What a nanobody needs around a lipoyl-carrying lysine

The most distinctive residue at this site is a lysine in an exposed turn: in glycine cleavage system H proteins, it carries the lipoyl group that shuttles between the enzymes of the complex. The target here is the H protein from Rhodospirillum rubrum, possibly a single domain of it, and the binder is a nanobody, which meets its target mainly through three loops, CDR1, CDR2 and CDR3.

Target sequence: MSKLYFTEDHEWVSVDDDGIGTIGITDYAQKQLGDVVFVELPEIGREIERGGDAAVVESVKAASEVYSPVSGEVVEANDSLPEAPGQVNTDALGDGWFFKVRLSEPAELDELMDQEAYDAFVGELD
Starting nanobody: DVQLVESGGGLVQPGGSLRLSCAASESIVSRYSMAWYRQGPGEQRELVAVILRNGRTRYADSVKGRFTISRDNAKNMVYLLMSNLRPEDTAVYYCNRNVYEPWGQGTQVTVSS

Folding the sequences together gives this model.
């Protein structure tokens, strides 16, 4: 798995060698949401800015927007999630991914948290 | 840190109406999705209504057609207009940016004859 970057809104992004970022929500986020029952994914080809609305996740107890950690074009969406939204709970950092973006501004990654910083951030929330 | 303060609750008869308000200490209402939750006596907290950043709204089935969430970005306010209230709507109501944030004190709504 490539290096992970995190936002304060509990999104993660992992960028491959081709500049394609895979995006999802963290294990902390899926635990706080509870059983996920609905996911709305972005359309392929859509241009997104960092911090912009990208997806919606809904559980039996809550709904939240998933904001994009990075700017770019949506190149893929996880088509298995609408049929099996519980993948977000069981494998948040793997099969529970939401969408992929071709990064337009790779330098934006420098403004995101690494794993150590994110772990510290989450530790302060309780 | 952003502060969210709920108000507007009270005692109301069945069939009545109330408007709840959620005041934000900073300009967050336009930048994030906002939601109302409620917790009845002895119950778990449940989602009532969401207003997404793009303005789309979603509602719990139990309140669809009776409740309306809205916001006023200029005043940093989120509202929940509750109509045709029922005894089962009795609860402490909370607003929050999302489920990840700490909960405030809420505002009590009691529907009773």
């Amino acid at each position: 798995m490539s290096k992970l970057y995190f936002t304060e809104d509990h999104e993660w992004v992992s960028v491959d060698d081709d500049g394609i970022g895979t995006i999802g929500i963290t294990d902390y986020a899926q635990k706080q949401l509870g059983d996920v029952v609905f996911v709305e994914l972005p359309e392929i080809g859509r241009e997104i800015e960092r911090g912009g609305d990208a997806a919606v996740v809904e559980s039996v107890k809550a709904a939240s927007e998933v904001y994009s950690p990075v700017s770019g074009e949506v190149v893929e969406a996880n088509d298995s999630l609408p049929e099996a939204p519980g993948q977000v709970n069981t494998d948040a950092l793997g099969d529970g991914w939401f969408f992929k973006v071709r990064l337009s501004e790779p330098a934006e990654l420098d403004e995101l948290m690494d794993q150590e910083a994110y772990d510290a951030f989450v530790g302060e929330l309780d | 840190d952003v502060q969210l303060v709920e108000s507007g609750g009270g005692l109301v008869q069945p069939g009545g109406s109330l408007r709840l308000s959620c005041a934000a200490s900073e300009s967050i209402v336009s930048r994030y999705s906002m939601a109302w939750y409620r917790q009845g006596p002895g119950e778990q907290r449940e989602l009532v209504a969401v207003i997404l950043r793009n303005g789309r709204t979603r509602y719990a089935d139990s309140v669809k057609g009776r409740f309306t969430i809205s916001r006023d970005n200029a005043k940093n306010m989120v509202y929940l207009l509750m109509s045709n209230l029922r005894p089962e709507d009795t609860a402490v109501y909370y607003c929050n940016r999302n489920v990840y944030e700490p909960w405030g004190q809420g505002t009590q709504v009691t529907v009773s004859s």

Both chains are numbered sequentially, so the nanobody numbers follow no antibody scheme. The lysine is K61. Small alanines, A62 and A63, follow it, and acidic residues, E58 and E65, lie on either side. Everything below, structures and outcomes alike, is computed from a model's view of the interface; nothing is measured. The starting nanobody has no placement the model trusts, and it serves as the first current lead.

Trial 1 makes two replacements in the nanobody, R53D in CDR2 and R97Y in CDR3. Would R53D with R97Y likely compromise the hold of the binder on the target?

Prediction: Yes, likely compromising it. The starting nanobody remains the current lead. Neither version is placed reliably, so there are no contacts to compare. Both replacements remove a positive charge, which may matter beside so acidic a surface.

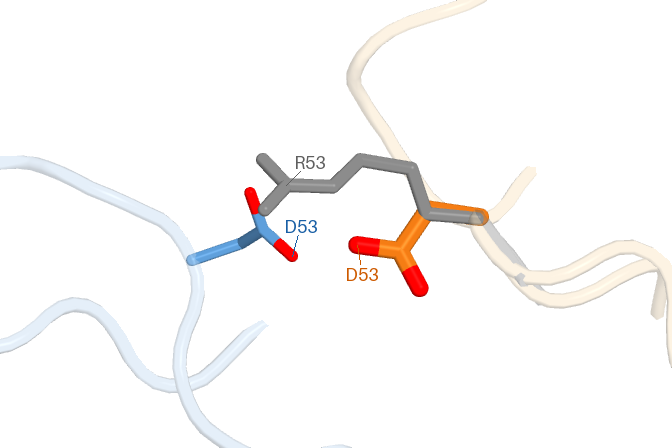
R53D in the nanobody, old side chain gray and new one orange, with the target's D53 in blue; the old binder is laid onto the new pose. Dashes in these pictures mark polar contacts in a single prediction; the text counts only contacts that most of the models share.

Trial 2 returns to the starting nanobody and pairs R58Y in CDR2 with V99S in CDR3. Does R58Y with V99S weaken binding?

Prediction: Yes, it does, and the current lead is unchanged. Again there is no trusted placement before or after, so the contacts cannot explain the result or divide it between the two replacements.

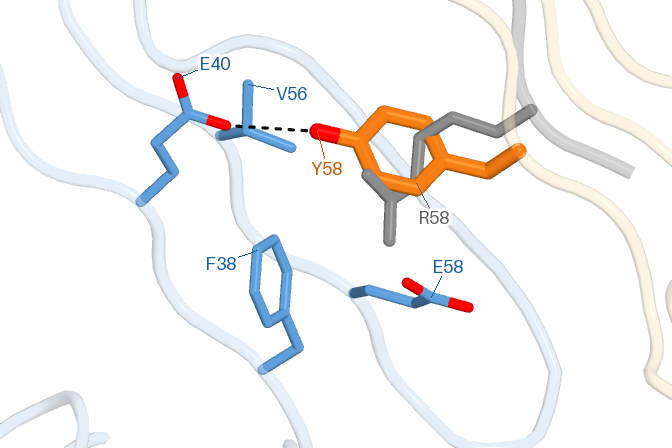
R58Y in the nanobody, with the target's F38, E40, V56 and E58.

Trial 3 pairs L52S in CDR2 with Y100F in CDR3. Briefly: L52S with Y100F and binding?

Prediction: Improves it, by a large margin, so this pair is carried forward as the current lead. The nanobody now has a usable placement. Its F100 rests against the target's H10, A29, Q32 and L33, while S52 makes only slight contact with E40. Phenylalanine lacks tyrosine's hydroxyl, which may suit a partly greasy patch, but the two replacements were not separated.

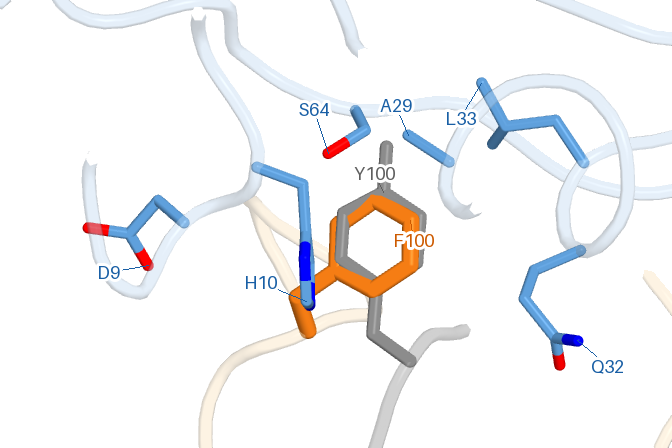
Y100F in the nanobody, with the target's D9, H10, A29, Q32, L33 and S64.

Trial 4 makes two CDR2 replacements, V50L and R58K. What happens to binding if we go with V50L and R58K?

Prediction: Binding gets much weaker, and the current lead stays. Before, V50 sat against the target's A63, while R58 formed a salt bridge with E58 and its side chain hydrogen-bonded to the backbone of S59. Afterwards the placement is lost. Lysine keeps the charge but has fewer hydrogen-bonding groups than arginine, which may contribute; V50L could matter too.

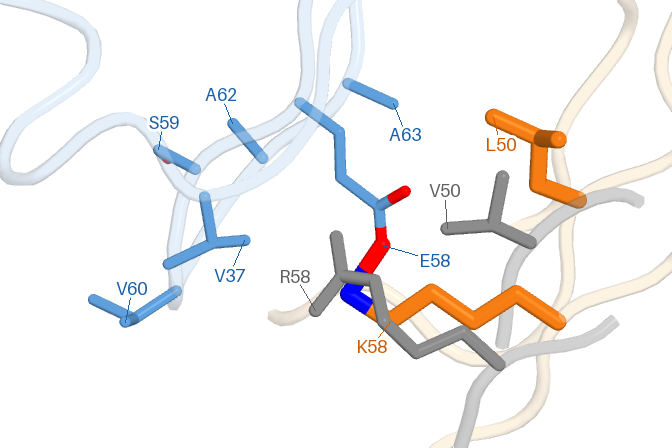
V50L and R58K in the nanobody, with the target's V37, E58, S59, V60, A62 and A63.

Trial 5 changes one CDR3 residue, N98R. Would N98R likely compromise the hold of the binder on the target?

Prediction: Yes, likely compromising it severely; the current lead stands. N98 hydrogen-bonds to the target's S64 and to the backbone of E65, and lies against Y67. With arginine there, no reliable placement remains. The larger, charged side chain probably cannot stand in for the compact amide.

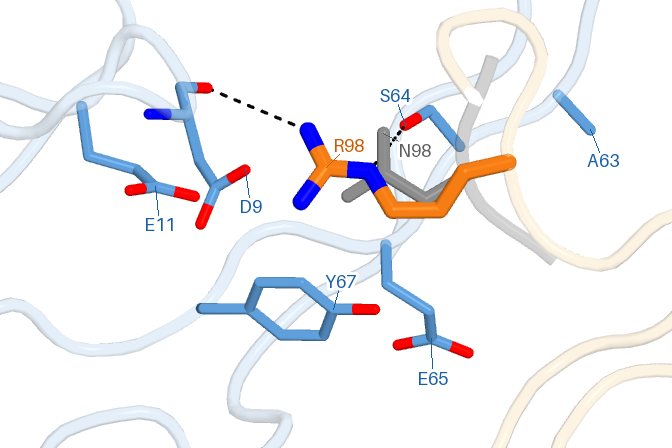
N98R in the nanobody, with the target's D9, E11, A63, S64, E65 and Y67.

Trial 6 goes the other way in size at the same position, with N98G. Does N98G weaken binding?

Prediction: Yes, it does, by a large margin, and the current lead is kept. The same contacts with S64, E65 and Y67 are at stake, and the placement is lost again. Glycine has no side chain with which to make them, a likely reason for the loss.

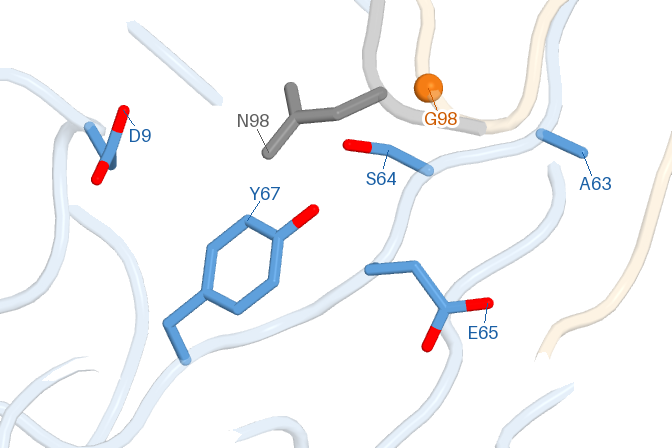
N98G in the nanobody, with the target's D9, A63, S64, E65 and Y67.

Trial 7 pairs S33N in CDR1 with V99A in CDR3. Briefly: S33N with V99A and binding?

Prediction: Impairs it, and the current lead holds its place. N33 keeps the backbone hydrogen bond to the target's E65 and leans on that residue, but gives up S33's contact with V56. A99 gains backbone hydrogen bonds to A63 and S64 where V99 had only light contacts. Elsewhere, the nanobody loses R31's salt bridge with D53, R97's backbone pairing with E65 and E101's hydrogen bond to Y67. Those losses may outweigh the gains.

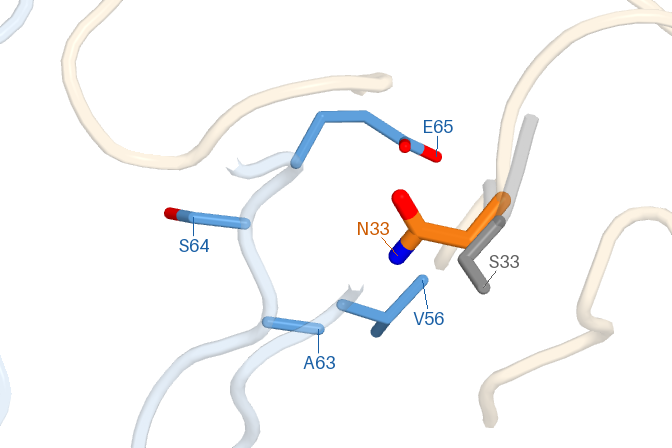
S33N in the nanobody, with the target's V56, A63, S64 and E65.

Trial 8 replaces a CDR2 arginine with an aromatic residue, R56F. What happens to binding if we go with R56F?

Prediction: Binding gets far weaker, so the current lead is not replaced. R56 does two jobs: it lies against the target's F38 and forms a salt bridge with E58. Phenylalanine could in principle do the first but, being uncharged, not the second. That probably matters, although the new version has no trusted placement to inspect.

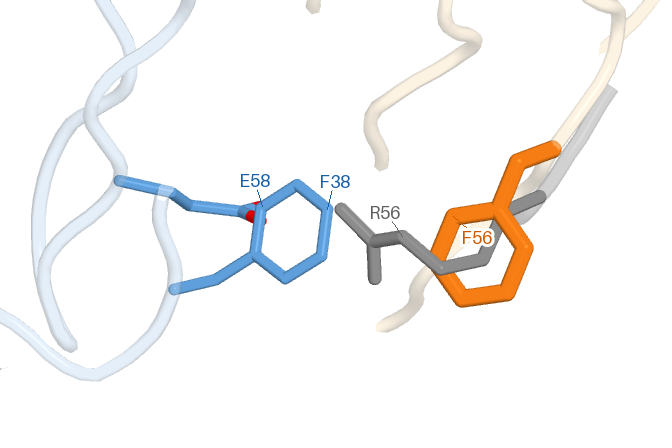
R56F in the nanobody, with the target's F38 and E58.

Trial 9 tests the CDR3 tip with F100M. Would F100M likely compromise the hold of the binder on the target?

Prediction: Yes, likely compromising it heavily, and F100 stays in the current lead. The phenylalanine covers the target's H10, A29, Q32 and L33; with methionine, the placement disappears. Methionine is also greasy, so the flat aromatic ring itself may be what counts.

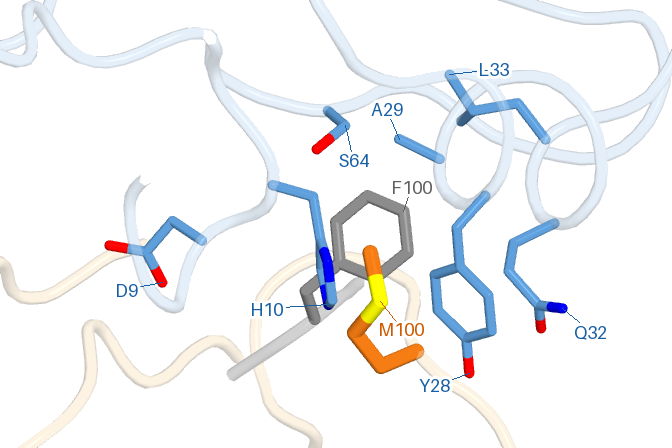
F100M in the nanobody, with the target's D9, H10, Y28, A29, Q32, L33 and S64.

Trial 10 puts two arginines into CDR3, N98R and F100R. Does N98R with F100R weaken binding?

Prediction: Yes, it does, very markedly; the current lead remains. The contacts of N98 with S64, E65 and Y67 and those of F100 with H10, A29, Q32 and L33 all lose their modelled placement. N98R alone was already predicted to be very damaging, so this pair says little about F100R itself.

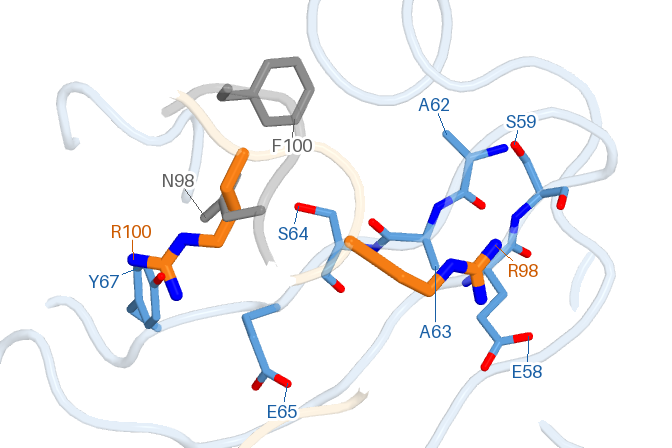
N98R and F100R in the nanobody, laid onto the earlier design's pose, with the target's E58, S59, A62, A63, S64, E65 and Y67.

Trial 11 brings in two greasy side chains, S33L in CDR1 and R56I in CDR2. Briefly: S33L with R56I and binding?

Prediction: Impairs it greatly, leaving the current lead in place. S33 had touched V56 and used its backbone to hydrogen-bond to E65; R56 had its contact with F38 and its salt bridge with E58. No placement survives. Isoleucine cannot supply the lost charge, a plausible factor, though the share due to S33L is unknown.

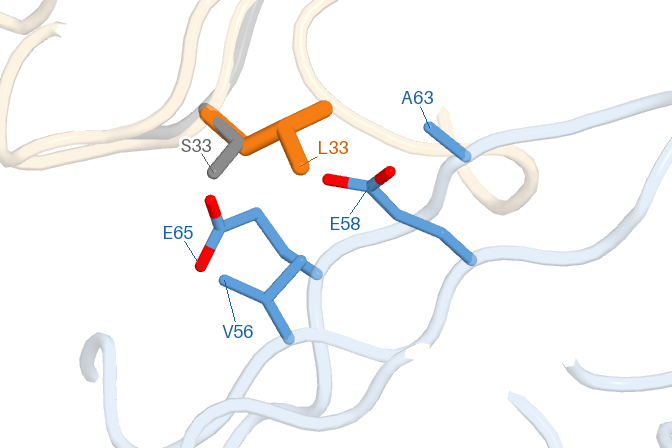
S33L in the nanobody, laid onto the earlier design's pose, with the target's V56, E58, A63 and E65.

Trial 12 pairs Y32L in CDR1 with E101D in CDR3. What happens to binding if we go with Y32L and E101D?

Prediction: Nothing really; it's roughly unchanged, and the current lead is retained. L32 only grazes the target's D53 and E65, where Y32 lay firmly against them. D101 keeps the hydrogen bond to Y67 and the unfavorable closeness to D9, another acid, but no longer rests on Y67. F100 also loses its contact with L33. The contacts do not explain why these losses cost so little.

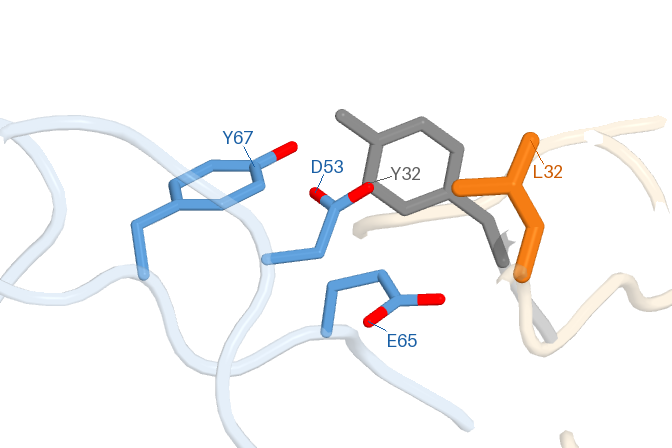
Y32L in the nanobody, with the target's D53, E65 and Y67.

Trial 13 makes a single replacement in CDR1, Y32M. Would Y32M likely compromise the hold of the binder on the target?

Prediction: Unlikely; the hold would probably tighten, and Y32M joins the current lead. This is not obvious from the contacts. M32 touches D53 and E65 more lightly than Y32 did, and R31 loses its salt bridge with D53. The one visible gain is R97 settling against E65, which may help.

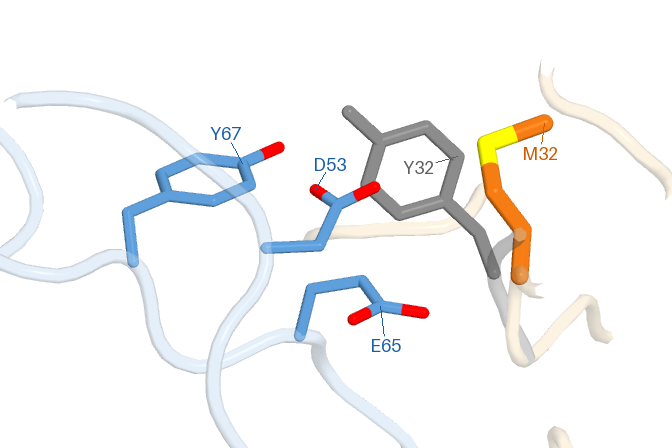
Y32M in the nanobody, with the target's D53, E65 and Y67.

Trial 14 trims two side chains, S52G in CDR2 and R97A in CDR3. Does S52G with R97A weaken binding?

Prediction: Yes, it does, drastically, and the current lead is untouched. S52 makes light contact with F38, E40 and E58. R97 does much more: a salt bridge with D53, a hydrogen bond to Y67, backbone pairing with E65, and contact with both E65 and Y67. The placement is lost. Alanine cannot carry R97's charge, a likely factor, but the pair was not split.

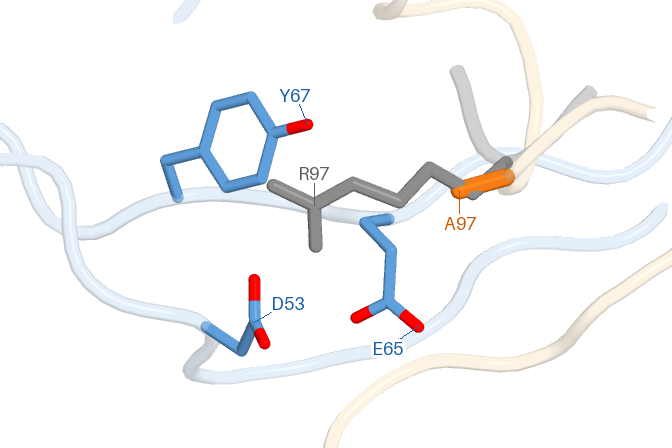
R97A in the nanobody, laid onto the earlier design's pose, with the target's D53, E65 and Y67.

Trial 15 pairs N54S in CDR2 with V99I in CDR3. Briefly: N54S with V99I and binding?

Prediction: Improves it, and both replacements enter the current lead. S54 hydrogen-bonds to the target's E40 through both backbone and side chain, where N54 merely brushed it. I99 keeps the backbone hydrogen bond to S64 and now fits against L33 and A62. S33 also gains contact with E65. Isoleucine's extra bulk probably suits that greasy spot, but credit cannot be divided.

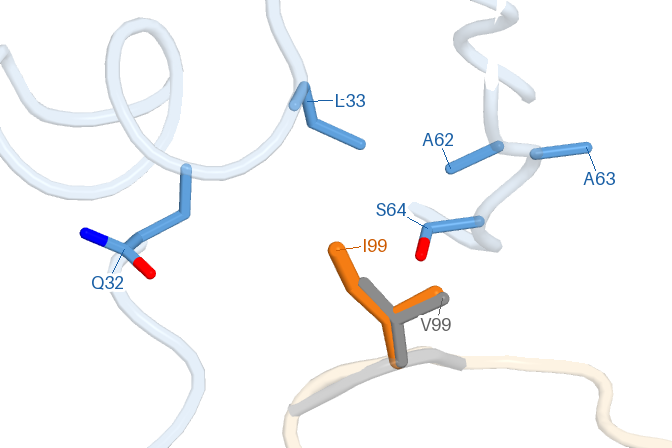
V99I in the nanobody, with the target's Q32, L33, A62, A63 and S64.

Trial 16 pairs R53T in CDR2 with F100K in CDR3. What happens to binding if we go with R53T and F100K?

Prediction: Binding gets much weaker, and the current lead is kept. R53 hydrogen-bonds to E40 through its backbone, while its charge sits close to the target's like-charged R46. F100 covers H10, A29 and Q32. Neither residue keeps a reliable placement. Lysine lacks the aromatic ring, which may well matter, but R53T's part is unresolved.

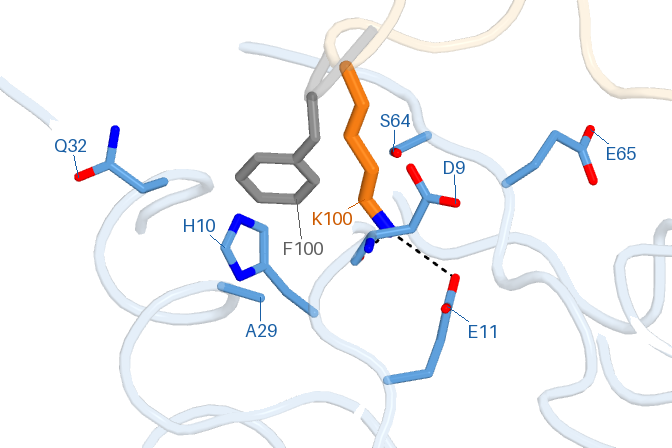
F100K in the nanobody, with the target's D9, H10, E11, A29, Q32, S64 and E65.

Trial 17 returns to CDR2 with R56M. Would R56M likely compromise the hold of the binder on the target?

Prediction: Yes, likely compromising it severely, so the current lead stays. Here the placement survives, which makes the comparison clearer: M56 still rests on F38, but the salt bridge with E58 is gone. The lost charge is the likeliest reason.

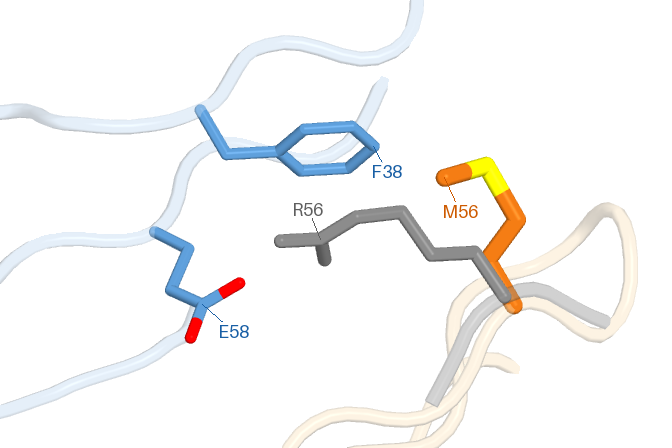
R56M in the nanobody, with the target's F38 and E58.

The overall best is therefore the design from trial 15, carrying L52S, Y100F, Y32M, N54S and V99I. It is predicted to be far better than the start, with a moderately confident interface.

Final nanobody: DVQLVESGGGLVQPGGSLRLSCAASESIVSRMSMAWYRQGPGEQRELVAVISRSGRTRYADSVKGRFTISRDNAKNMVYLLMSNLRPEDTAVYYCNRNIFEPWGQGTQVTVSS

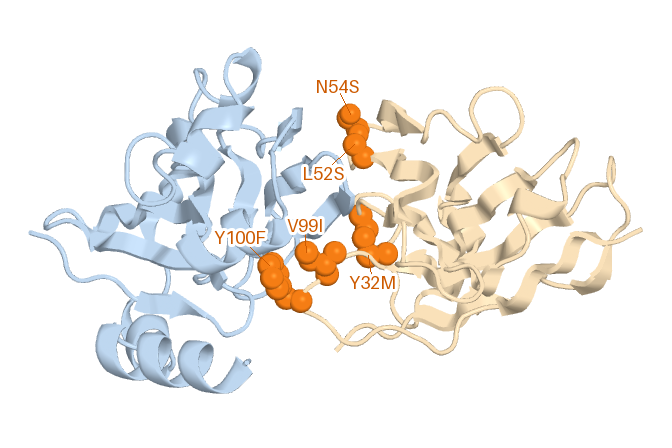
The whole final complex, target pale blue and nanobody pale orange, with the side chains that differ from the start shown as orange spheres.

What does this target want from a binder? The predictions favor arginines facing its acids. Position 56 has the clearest case: phenylalanine and methionine each fail there alone, which points to a side chain that both reaches F38 and pairs with E58. Arginine also looks right at 58, facing E58 and S59, and at 97, facing D53, E65 and Y67, although replacements there were tried only alongside others.

Position 98 favors asparagine, whose side chain bonds to the backbone of E65; both a bulky charge and a bare glycine are predicted to fail. Position 100 favors phenylalanine against H10, A29 and Q32. Methionine alone fails there, and arginine and lysine fail in pairs, so avoid giving up the ring.

Other preferences are softer. Position 99 seems to suit a branched, greasy side chain against L33 and A62, since isoleucine appears in an improved pair and serine and alanine in worse ones. Serine at 54 may help by bonding to E40. At 32, methionine is predicted to beat tyrosine for reasons the contacts leave unclear. At 33, small serine is the safer choice, though asparagine and leucine were tested only with partners. Y37 and L47, in the framework, also touch the stretch from K61 to A63, but were never varied.